# Side-chain substitutions in a minibinder against a spider macro domain protein

The target is a macro domain-containing protein from Oedothorax gibbosus.

Target sequence: MFATLDKIPTWEEQTREYKKNDILNKKVSIFIGDITTLVVDAIVNSTDSMYSGGGGVDRAIHKAAGNAFDYECKSFGQLNIGQATISGGYNLPAKFVIHTAVPHDHDRKRLEECYWNSLAVALESGASTIAFPCLCTGRFGYPNKDAAHVALRTVRKFLEENESSVDRIVFCIFMPEDVSIYEDLMNFYFPI

Starting minibinder: VRYLFDEEEVRRMNAEELIERLSAMIELFQEAFQSGDYGGYSQEDYLASIAFLKELWERARRQ

Computed backbone of the complex, before any changes:
Amino acid sequence: MFATLDKIPTWEEQTREYKKNDILNKKVSIFIGDITTLVVDAIVNSTDSMYSGGGGVDRAIHKAAGNAFDYECKSFGQLNIGQATISGGYNLPAKFVIHTAVPHDHDRKRLEECYWNSLAVALESGASTIAFPCLCTGRFGYPNKDAAHVALRTVRKFLEENESSVDRIVFCIFMPEDVSIYEDLMNFYFPI
Amino acid sequence: VRYLFDEEEVRRMNAEELIERLSAMIELFQEAFQSGDYGGYSQEDYLASIAFLKELWERARRQ
């Protein structure tokens, strides 16, 4: 019985924290553009605990979804940091919006909870295609590369535990600096 | 507040039934909002109905 080099990992492959997974690699995408235009089952909204529509992606979603969406959002109870809840998409092409309250103090565990709980809520709603904005960056001030690490690591772990229930997770990116960050980190968390 | 459903009926629903009912209620609210015809209910009745179904769904999916 001979060992061929194609079955022997290189030192790089042997030490890589995240292994190639052809199934998971077909389930993630980068989209550069406006999340409110995406035809997916659910989009995630980065919002404060009161669903105020005050700025960033939250304002864009409220504007595109329309006034009935605003009324539903006002009827929610309080959303604790890291928690997620669901609403209708209304005038959006997405069926649902998953609302998550992001941390204001760069708490990594709370940001992890935002990604995990948004995916769990989406999955339990029957959604199999989900789009995320860059949570917690911009006006919340989370360092962009650190936030992208949290996003991709959390999604990788979720997919490893739930692959058969998820068809696609889209990272919707708006800022040019985030594009290069996400492209580099996608190669780390989802190596080809 | 007057719910657009029988409260006992929805309390017996499982998570899958509840999310379908919630989705239908959201569509009804959007239609009523667009037309201005709430069918003898108030806007607040629709919103309370959505909130009630959502709360039951959240409880059911965690079990």
């Amino acid at each position: 019985m001979f060992a061929t080099l194609d079955k022997i990992p290189t030192w790089e492959e042997q030490t890589r924290e995240y292994k190639k997974n052809d199934i998971l690699n077909k389930k993630v995408s980068i989209f550069i553009g406006d999340i409110t235009t995406l035809v997916v089952d659910a989009i995630v909204n980065s919002t404060d605990s009161m669903y105020s529509g005050g700025g960033g992606v939250d304002r864009a979603i409220h504007k595109a979804a329309g006034n009935a969406f605003d009324y539903e959002c006002k009827s929610f109870g309080q959303l604790n940091i890291g928690q997620a809840t669901i609403s209708g998409g209304y005038n959006l092409p997405a069926k649902f919006v998953i609302h998550t309250a992001v941390p204001h103090d760069h708490d990594r565990k709370r940001l992890e909870e935002c990604y995990w709980n948004s995916l769990a809520v989406a999955l339990e709603s029957g959604a199999s295609t989900i789009a995320f904005p860059c949570l917690c960056t911009g006006r919340f001030g989370y360092p962009n590369k650190d936030a992208a690490h949290v996003a991709l690591r959390t999604v990788r772990k979720f997919l490893e535990e739930n692959e058969s229930s998820v068809d696609r997770i889209v990272f919707c990116i708006f800022m040019p600096e985030d594009v290069s960050i996400y492209e580099d980190l996608m190669n780390f968390y989802f190596p080809i | 507040v007057r719910y657009l459903f029988d409260e006992e009926e929805v309390r017996r629903m499982n998570a899958e039934e509840l999310i379908e009912r919630l989705s239908a209620m959201i569509e009804l609210f959007q239609e009523a909002f667009q037309s201005g015809d709430y069918g003898g209910y108030s806007q607040e009745d629709y919103l309370a109905s959505i909130a009630f179904l959502k709360e039951l769904w959240e409880r059911a999916r965690r079990q």

All structures and binding effects here are model predictions, and experiments might show something different.

## Step 1: Phe33Tyr+Lys54Arg+Arg61Gln

Phe33Tyr+Lys54Arg+Arg61Gln is predicted to diminish binding greatly relative to the starting design, which remains the current lead. The variant has no reliable bound arrangement. In the lead, Phe33 of binder helix 2 rests on the target's Asn67, Ala68 and Tyr71. On binder helix 3, Lys54 forms a salt bridge with target Glu72 and a hydrogen bond to the backbone of target Ile86, while Arg61 lies against target Val121 and Glu124. With all these sites altered together, no single substitution can be blamed.

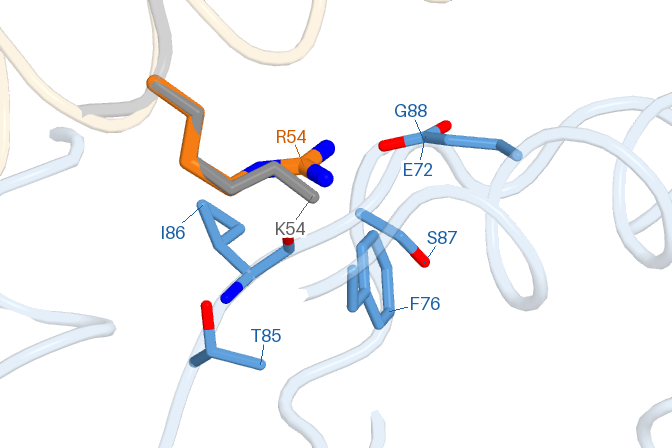
Lys54Arg overlaid on the lead's pose near target Glu72, Thr85 and Ile86, with the old side chain gray, the new one orange and target residues blue. These views use one predicted model apiece and draw its polar contacts as dashes; the text counts only contacts that most of the models share.

## Step 2: Leu47Trp

Predicted binding is sharply reduced by Leu47Trp, and the lead stands. Leu47, on binder helix 3, fits against Tyr71 and Glu72 of a target helix. Tryptophan keeps the Tyr71 contact but loses Glu72, suggesting that its broad, rigid ring suits this surface less well than leucine's compact branch.

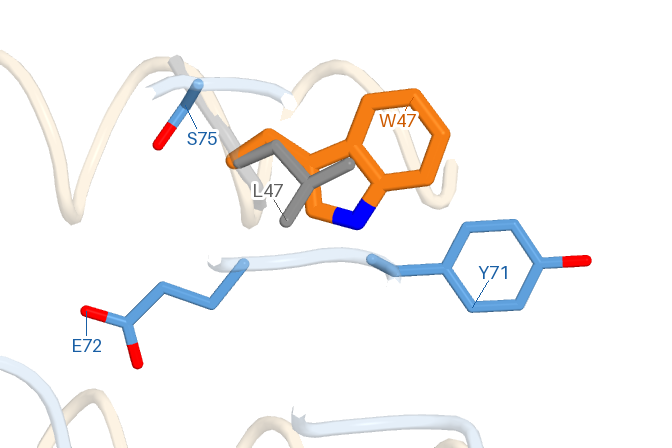
Leu47Trp beside target Tyr71, Glu72 and Ser75.

## Step 3: Leu22Met+Phe33Trp+Glu58Trp

Leu22Met+Phe33Trp+Glu58Trp is predicted to be very harmful and is dropped. In the lead, binder Leu22 only grazes target Ile86, and binder Glu58 brushes the target's Ala84, Thr85 and Ile86, whereas Phe33 is well seated. No dependable complex emerges for the variant. Two bulky tryptophans could crowd the interface, but their effects cannot be separated from each other or from the methionine's.

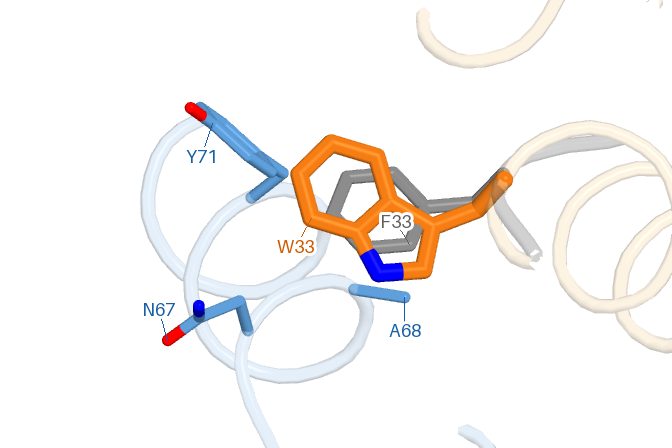
Phe33Trp overlaid on the lead's pose, with target Asn67, Ala68 and Tyr71.

## Step 4: Phe33Tyr

On its own, Phe33Tyr is predicted to diminish binding severely, so phenylalanine stays. One added hydroxyl is enough to leave the binder's placement uncertain. The ring's berth against target Asn67, Ala68 and Tyr71 may offer neither room nor a hydrogen-bond partner at its tip. This substitution could by itself account for the loss in step 1.

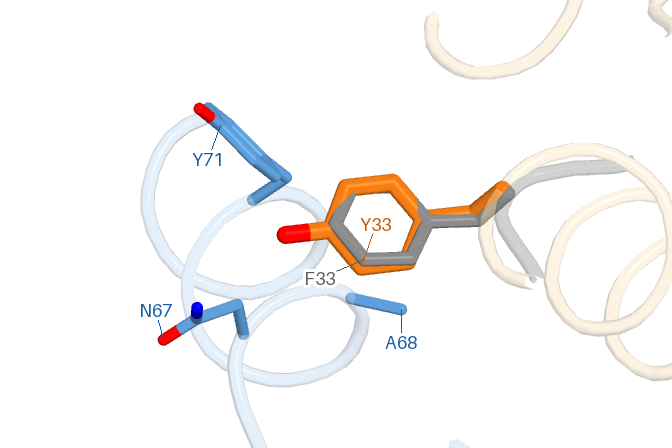
Phe33Tyr superimposed on the lead's pose by target Asn67, Ala68 and Tyr71.

## Step 5: Ile26Asn

Ile26Asn is predicted to boost binding, and the variant becomes the current lead. Ile26, on binder helix 2, makes nonpolar contact with target Gly88 and Tyr90. Asparagine stays against Gly88 and adds hydrogen bonds to target Glu72 and Tyr90, which plausibly repay the cost of taking its amide out of water.

The neighbors adjust too. Binder Ser23 now meets target Phe96, and binder Lys54 trades its Glu72 salt bridge for a hydrogen bond to target Thr85. That salt bridge therefore appears dispensable.

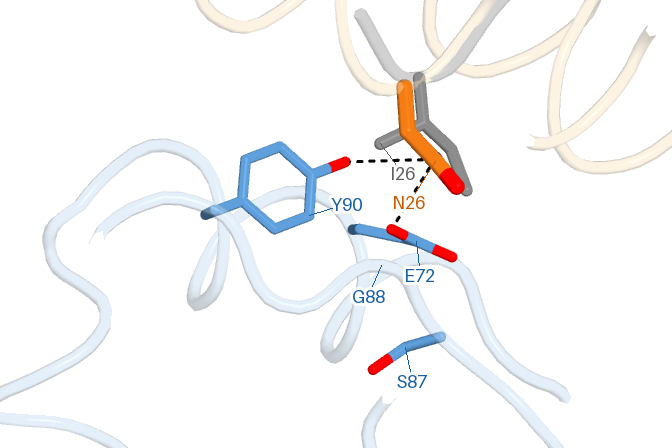
Ile26Asn among target Glu72, Gly88 and Tyr90.

## Step 6: Ile19Ala+Gln30Lys+Arg61Ile

With Ile19Ala+Gln30Lys+Arg61Ile, predicted binding is greatly reduced, and the Asn26 design keeps the lead. There, binder Ile19 covers target Phe96 and Ser125, Gln30 lies on target Tyr90 and hydrogen-bonds to target Asn91, and Arg61 forms a salt bridge with target Glu124. The substitutions shrink a hydrophobic group, replace an amide with a charge and remove an ion pair. Any of these might explain why the variant finds no convincing pose.

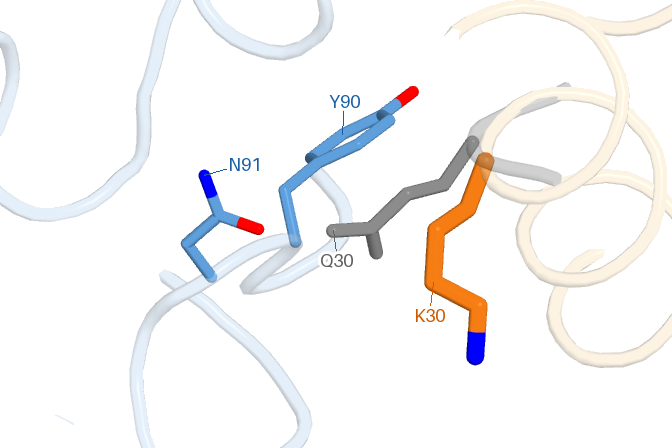
Gln30Lys laid onto the lead's pose next to target Tyr90 and Asn91.

## Step 7: Ala51Lys

Ala51Lys is predicted to be helpful and joins Asn26 in the current lead. Ala51, on binder helix 3, has no lasting contact with the target, and lysine only just reaches target Ser75. So light a touch does not explain the gain. A longer-range attraction to acidic target residues such as Glu72 is possible, but no new salt bridge appears.

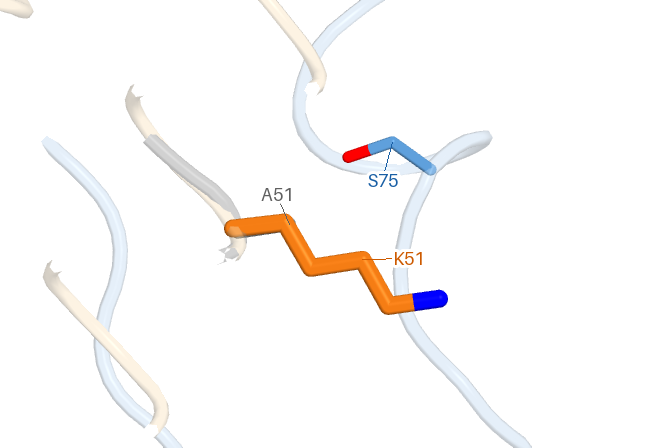
Ala51Lys near target Ser75.

## Step 8: Phe29Tyr

Phe29Tyr is predicted to be strongly harmful, leaving the lead as it is. Phe29, on binder helix 2, nestles among target Ala68, Tyr71 and Tyr90. Tyrosine retains Ala68 and Tyr90 but loses Tyr71, and binder Asn26 slips off target Gly88. The hydroxyl gains no hydrogen bond to the target, so the likely problem is an unpaired polar group in a largely nonpolar site.

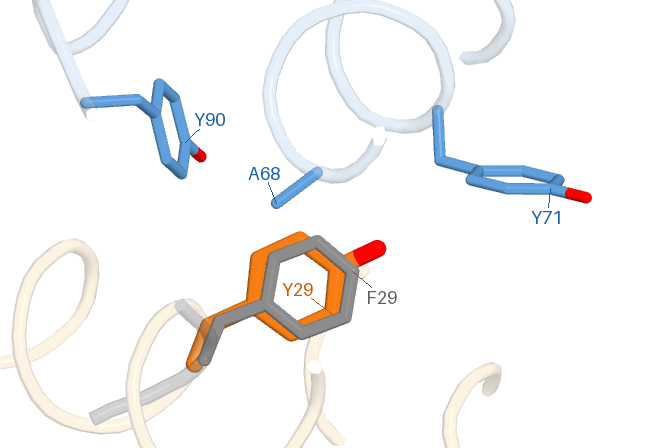
Phe29Tyr with target Ala68, Tyr71 and Tyr90.

## Step 9: Lys54Leu

Predicted binding is far weaker with Lys54Leu, which is not kept. In the lead, binder Lys54 does two jobs: it lies against target Phe76 and Ile86, and it hydrogen-bonds to target Thr85 and the Ile86 backbone. Leucine offers hydrocarbon surface but has shorter reach and no side-chain donor. The variant cannot be placed with confidence, which suggests that lysine's tether to this target strand matters.

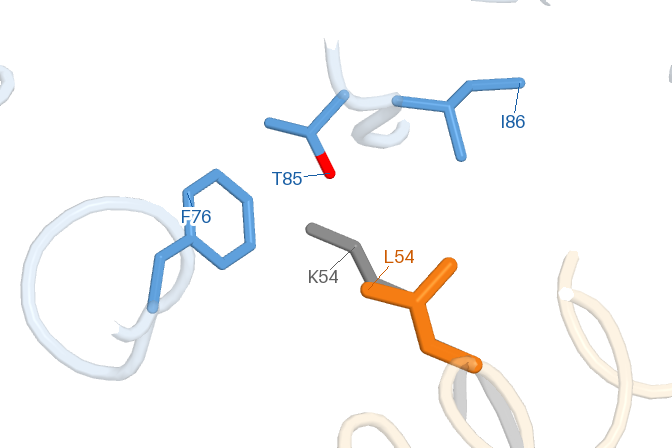
Lys54Leu overlaid on the lead's pose by target Phe76, Thr85 and Ile86.

## Step 10: Ile19Ser

Ile19Ser is predicted to diminish binding markedly, so isoleucine is retained. Near the start of binder helix 2, Ile19 sits on target Phe96 and Ser125. With small, polar serine there, the complex is no longer well defined. A substantial hydrophobic side chain seems necessary to cover the Phe96 ring, a need that alanine in step 6 would also leave unmet.

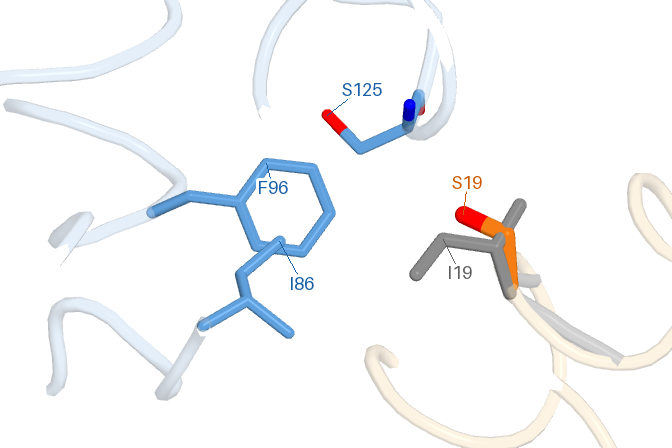
Ile19Ser superimposed on the lead's pose near target Ile86, Phe96 and Ser125.

## Step 11: Gln43Asp

Gln43Asp reduces predicted binding, though less drastically than the previous substitution, and the lead holds. Gln43, on binder helix 3, leans on target Tyr71, while aspartate scarcely reaches it. A side chain that is one carbon shorter and negatively charged is probably a poorer partner for the aromatic ring.

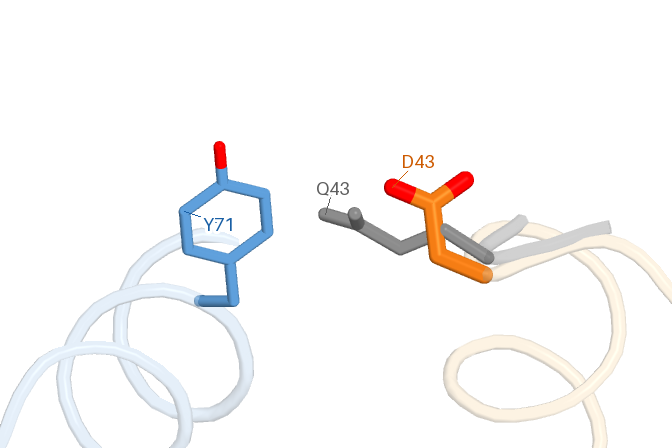
Gln43Asp beside target Tyr71.

## Step 12: Glu16Ser+Asn26Ile+Phe29Tyr

Glu16Ser+Asn26Ile+Phe29Tyr is predicted to be highly harmful and is set aside. The variant has no trustworthy binding mode. In the lead, binder Glu16 makes no persistent target contact, while Asn26 provides hydrogen bonds to target Glu72 and Tyr90 that isoleucine cannot. Phe29Tyr already causes a large predicted loss alone, however, so this result says little about its companions.

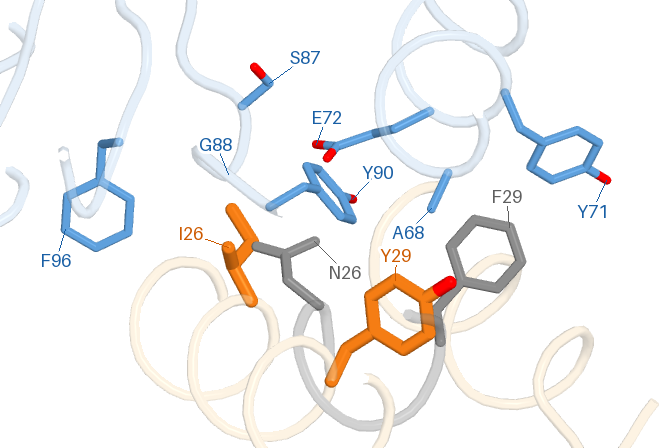
Asn26Ile and Phe29Tyr with target Ala68, Tyr71, Glu72, Gly88 and Tyr90.

## Step 13: Ile19Pro+Phe29Tyr+Leu47Phe

For Ile19Pro+Phe29Tyr+Leu47Phe, predicted binding is greatly reduced, and none of the substitutions is carried forward. The binder's position becomes indeterminate. Proline replaces the isoleucine covering target Phe96 and may distort binder helix 2, while phenylalanine puts a ring where leucine meets target Tyr71. Both are plausible liabilities, but Phe29Tyr again obscures their individual effects.

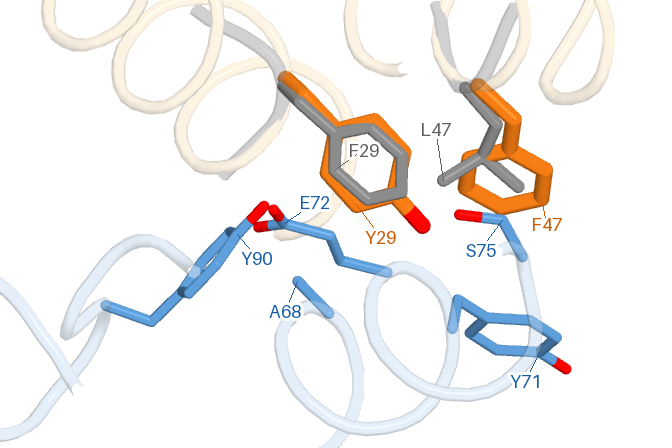
Phe29Tyr and Leu47Phe overlaid on the lead's pose near target Ala68, Tyr71, Glu72 and Tyr90.

## Step 14: Leu47Arg

Leu47Arg is predicted to diminish binding steeply, and leucine stays. Binder Leu47 rests on target Tyr71 in the lead. Although arginine could in principle pair with nearby target Glu72, the variant yields no credible complex. Together with the tryptophan result, this suggests a site suited to a moderately sized aliphatic group and intolerant of larger ones, charged or aromatic.

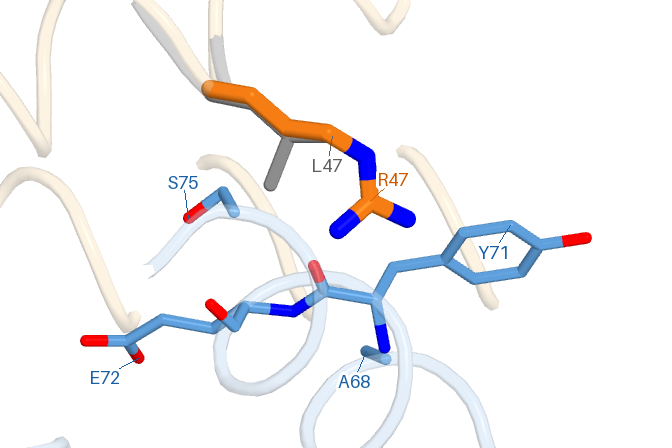
Leu47Arg laid onto the lead's pose among target Ala68, Tyr71, Glu72 and Ser75.

## Step 15: Asn26Ile+Tyr38Phe+Gln43Met

Predicted binding is improved by Asn26Ile+Tyr38Phe+Gln43Met, and this variant, which retains Lys51, becomes the current lead. Restoring binder Ile26 gives up the hydrogen bonds to target Glu72 and Tyr90 but keeps the packing on Gly88 and Tyr90. Binder Met43 lies on target Tyr71 as glutamine did, and its flexible, nonpolar chain may suit the ring better. Position 38, in a binder loop, makes no stable target contact as either residue.

Elsewhere, binder Gln30 regains a hydrogen bond to the target's Tyr90 backbone that it makes in the starting design, while binder Phe29 loses target Tyr71 and Lys54 loses its bond to target Thr85. The gain belongs to the combination. Since the opposite exchange at position 26 is helpful in step 5, either residue seems workable there.

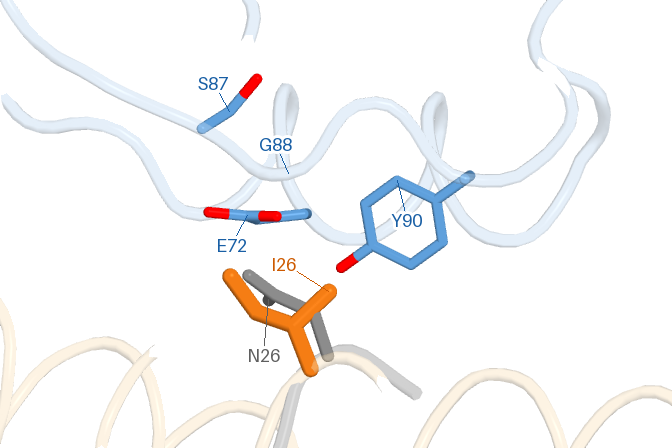
Asn26Ile among target Glu72, Gly88 and Tyr90.

## Step 16: Gln34Arg+Met43Val+Arg61Asn

Gln34Arg+Met43Val+Arg61Asn is predicted to be severely harmful, so the lead is unchanged. Binder Gln34 only skims target Asn91, but Met43 contacts target Tyr71, and Arg61 lies on target Val121 while pairing with Glu124. Valine is shorter than methionine and less suited to a helix, and asparagine lacks arginine's reach and charge. These changes could underlie the unresolved pose, though none is tested alone.

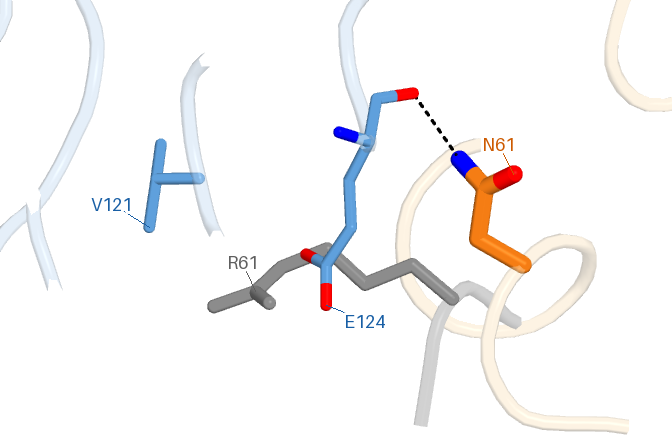
Arg61Asn next to target Val121 and Glu124.

## Step 17: Phe33Asp+Leu47Ile+Ile50Thr

Phe33Asp+Leu47Ile+Ile50Thr is predicted to diminish binding and is not adopted. Binder Asp33 touches target Ala68 and hydrogen-bonds to its backbone, but loses phenylalanine's contacts with target Asn67 and Tyr71. Binder Ile47 keeps target Tyr71 and loses Glu72, which binder Thr50 still touches, as Ile50 did. Binder Gln34 and Lys54 gain hydrogen bonds to target Asn91 and Thr85, respectively.

The added polar contacts apparently fail to repay the lost packing. Still, the loss is milder than with Phe33Tyr, hinting that position 33 copes better with a smaller polar group than with an extended ring.

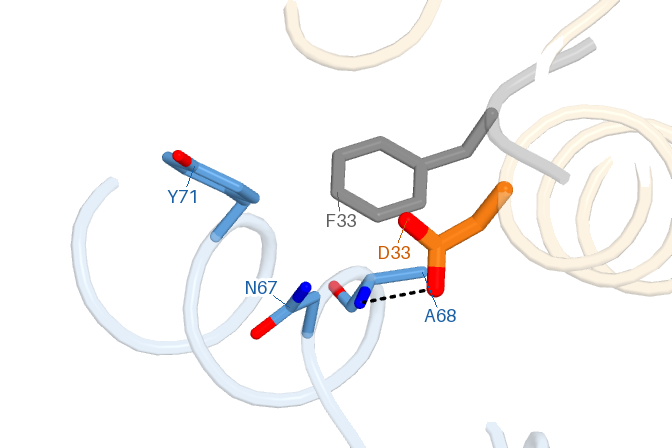
Phe33Asp with target Asn67, Ala68 and Tyr71.

## Step 18: Phe29Trp

Phe29Trp is predicted to be harmless, with binding essentially unchanged, and the lead keeps phenylalanine. Binder Trp29 preserves the contacts with target Ala68 and Tyr90, reaches Tyr71 and hydrogen-bonds to the Ala68 backbone. Meanwhile binder Gln30 loses its bond to the target's Tyr90 backbone, perhaps offsetting these gains. Because the larger ring is accepted, size alone is unlikely to explain tyrosine's penalty here. Whether a polar group finds a partner may matter more.

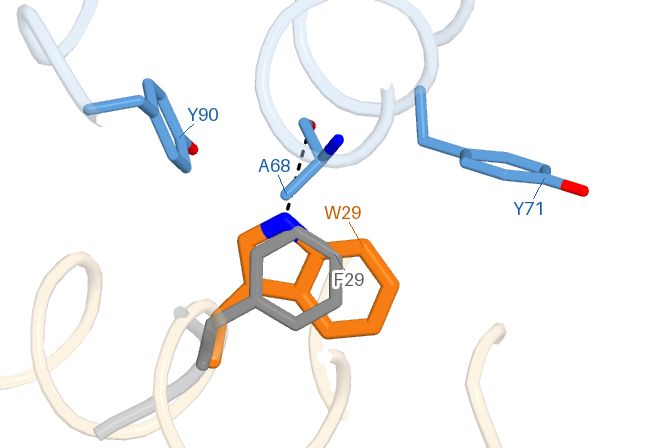
Phe29Trp among target Ala68, Tyr71 and Tyr90.

## The resulting design

The best design overall comes from step 15 and differs from the start by Tyr38Phe+Gln43Met+Ala51Lys, with position 26 back to isoleucine. Its predicted binding is greatly improved over the start, and its interface is modelled with confidence.

Final minibinder: VRYLFDEEEVRRMNAEELIERLSAMIELFQEAFQSGDFGGYSMEDYLASIKFLKELWERARRQ

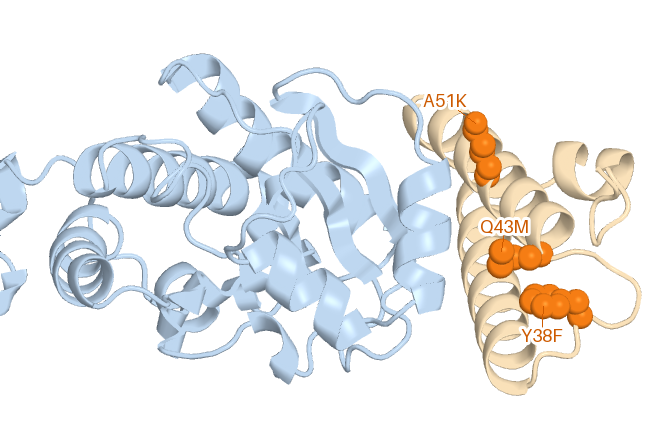
The final complex, with the target pale blue, the binder pale orange and the side chains that differ from the start as orange spheres.

## What the target wants from a binder

On binder helix 2, the predictions favor hydrophobic Ile19 over target Phe96, phenylalanine or tryptophan at 29 between target Ala68 and Tyr90, and Phe33 against target Asn67, Ala68 and Tyr71. Position 26 accepts either nonpolar isoleucine or hydrogen-bonding asparagine. Gln30 bonds to target Tyr90 and Asn91, though its importance is not isolated.

On binder helix 3, they favor a long, uncharged residue such as methionine at 43 and leucine at 47, both against target Tyr71. Lysine is preferred at 54, where it combines packing with a hydrogen bond to the target's Ile86 backbone, and at 51 for reasons that remain unclear. Binder Ile50 meets target Glu72, Trp57 spans target Ile86, Val121, Glu124 and Ser125, and Arg61 pairs with target Glu124, but none of these is varied alone.

The predictions disfavor tyrosine at binder positions 29 and 33, serine at 19, aspartate at 43, tryptophan or arginine at 47, and leucine at 54. Overall, they favor well-fitted nonpolar contact with the target's aromatic rings, with polar groups placed where a partner is within reach.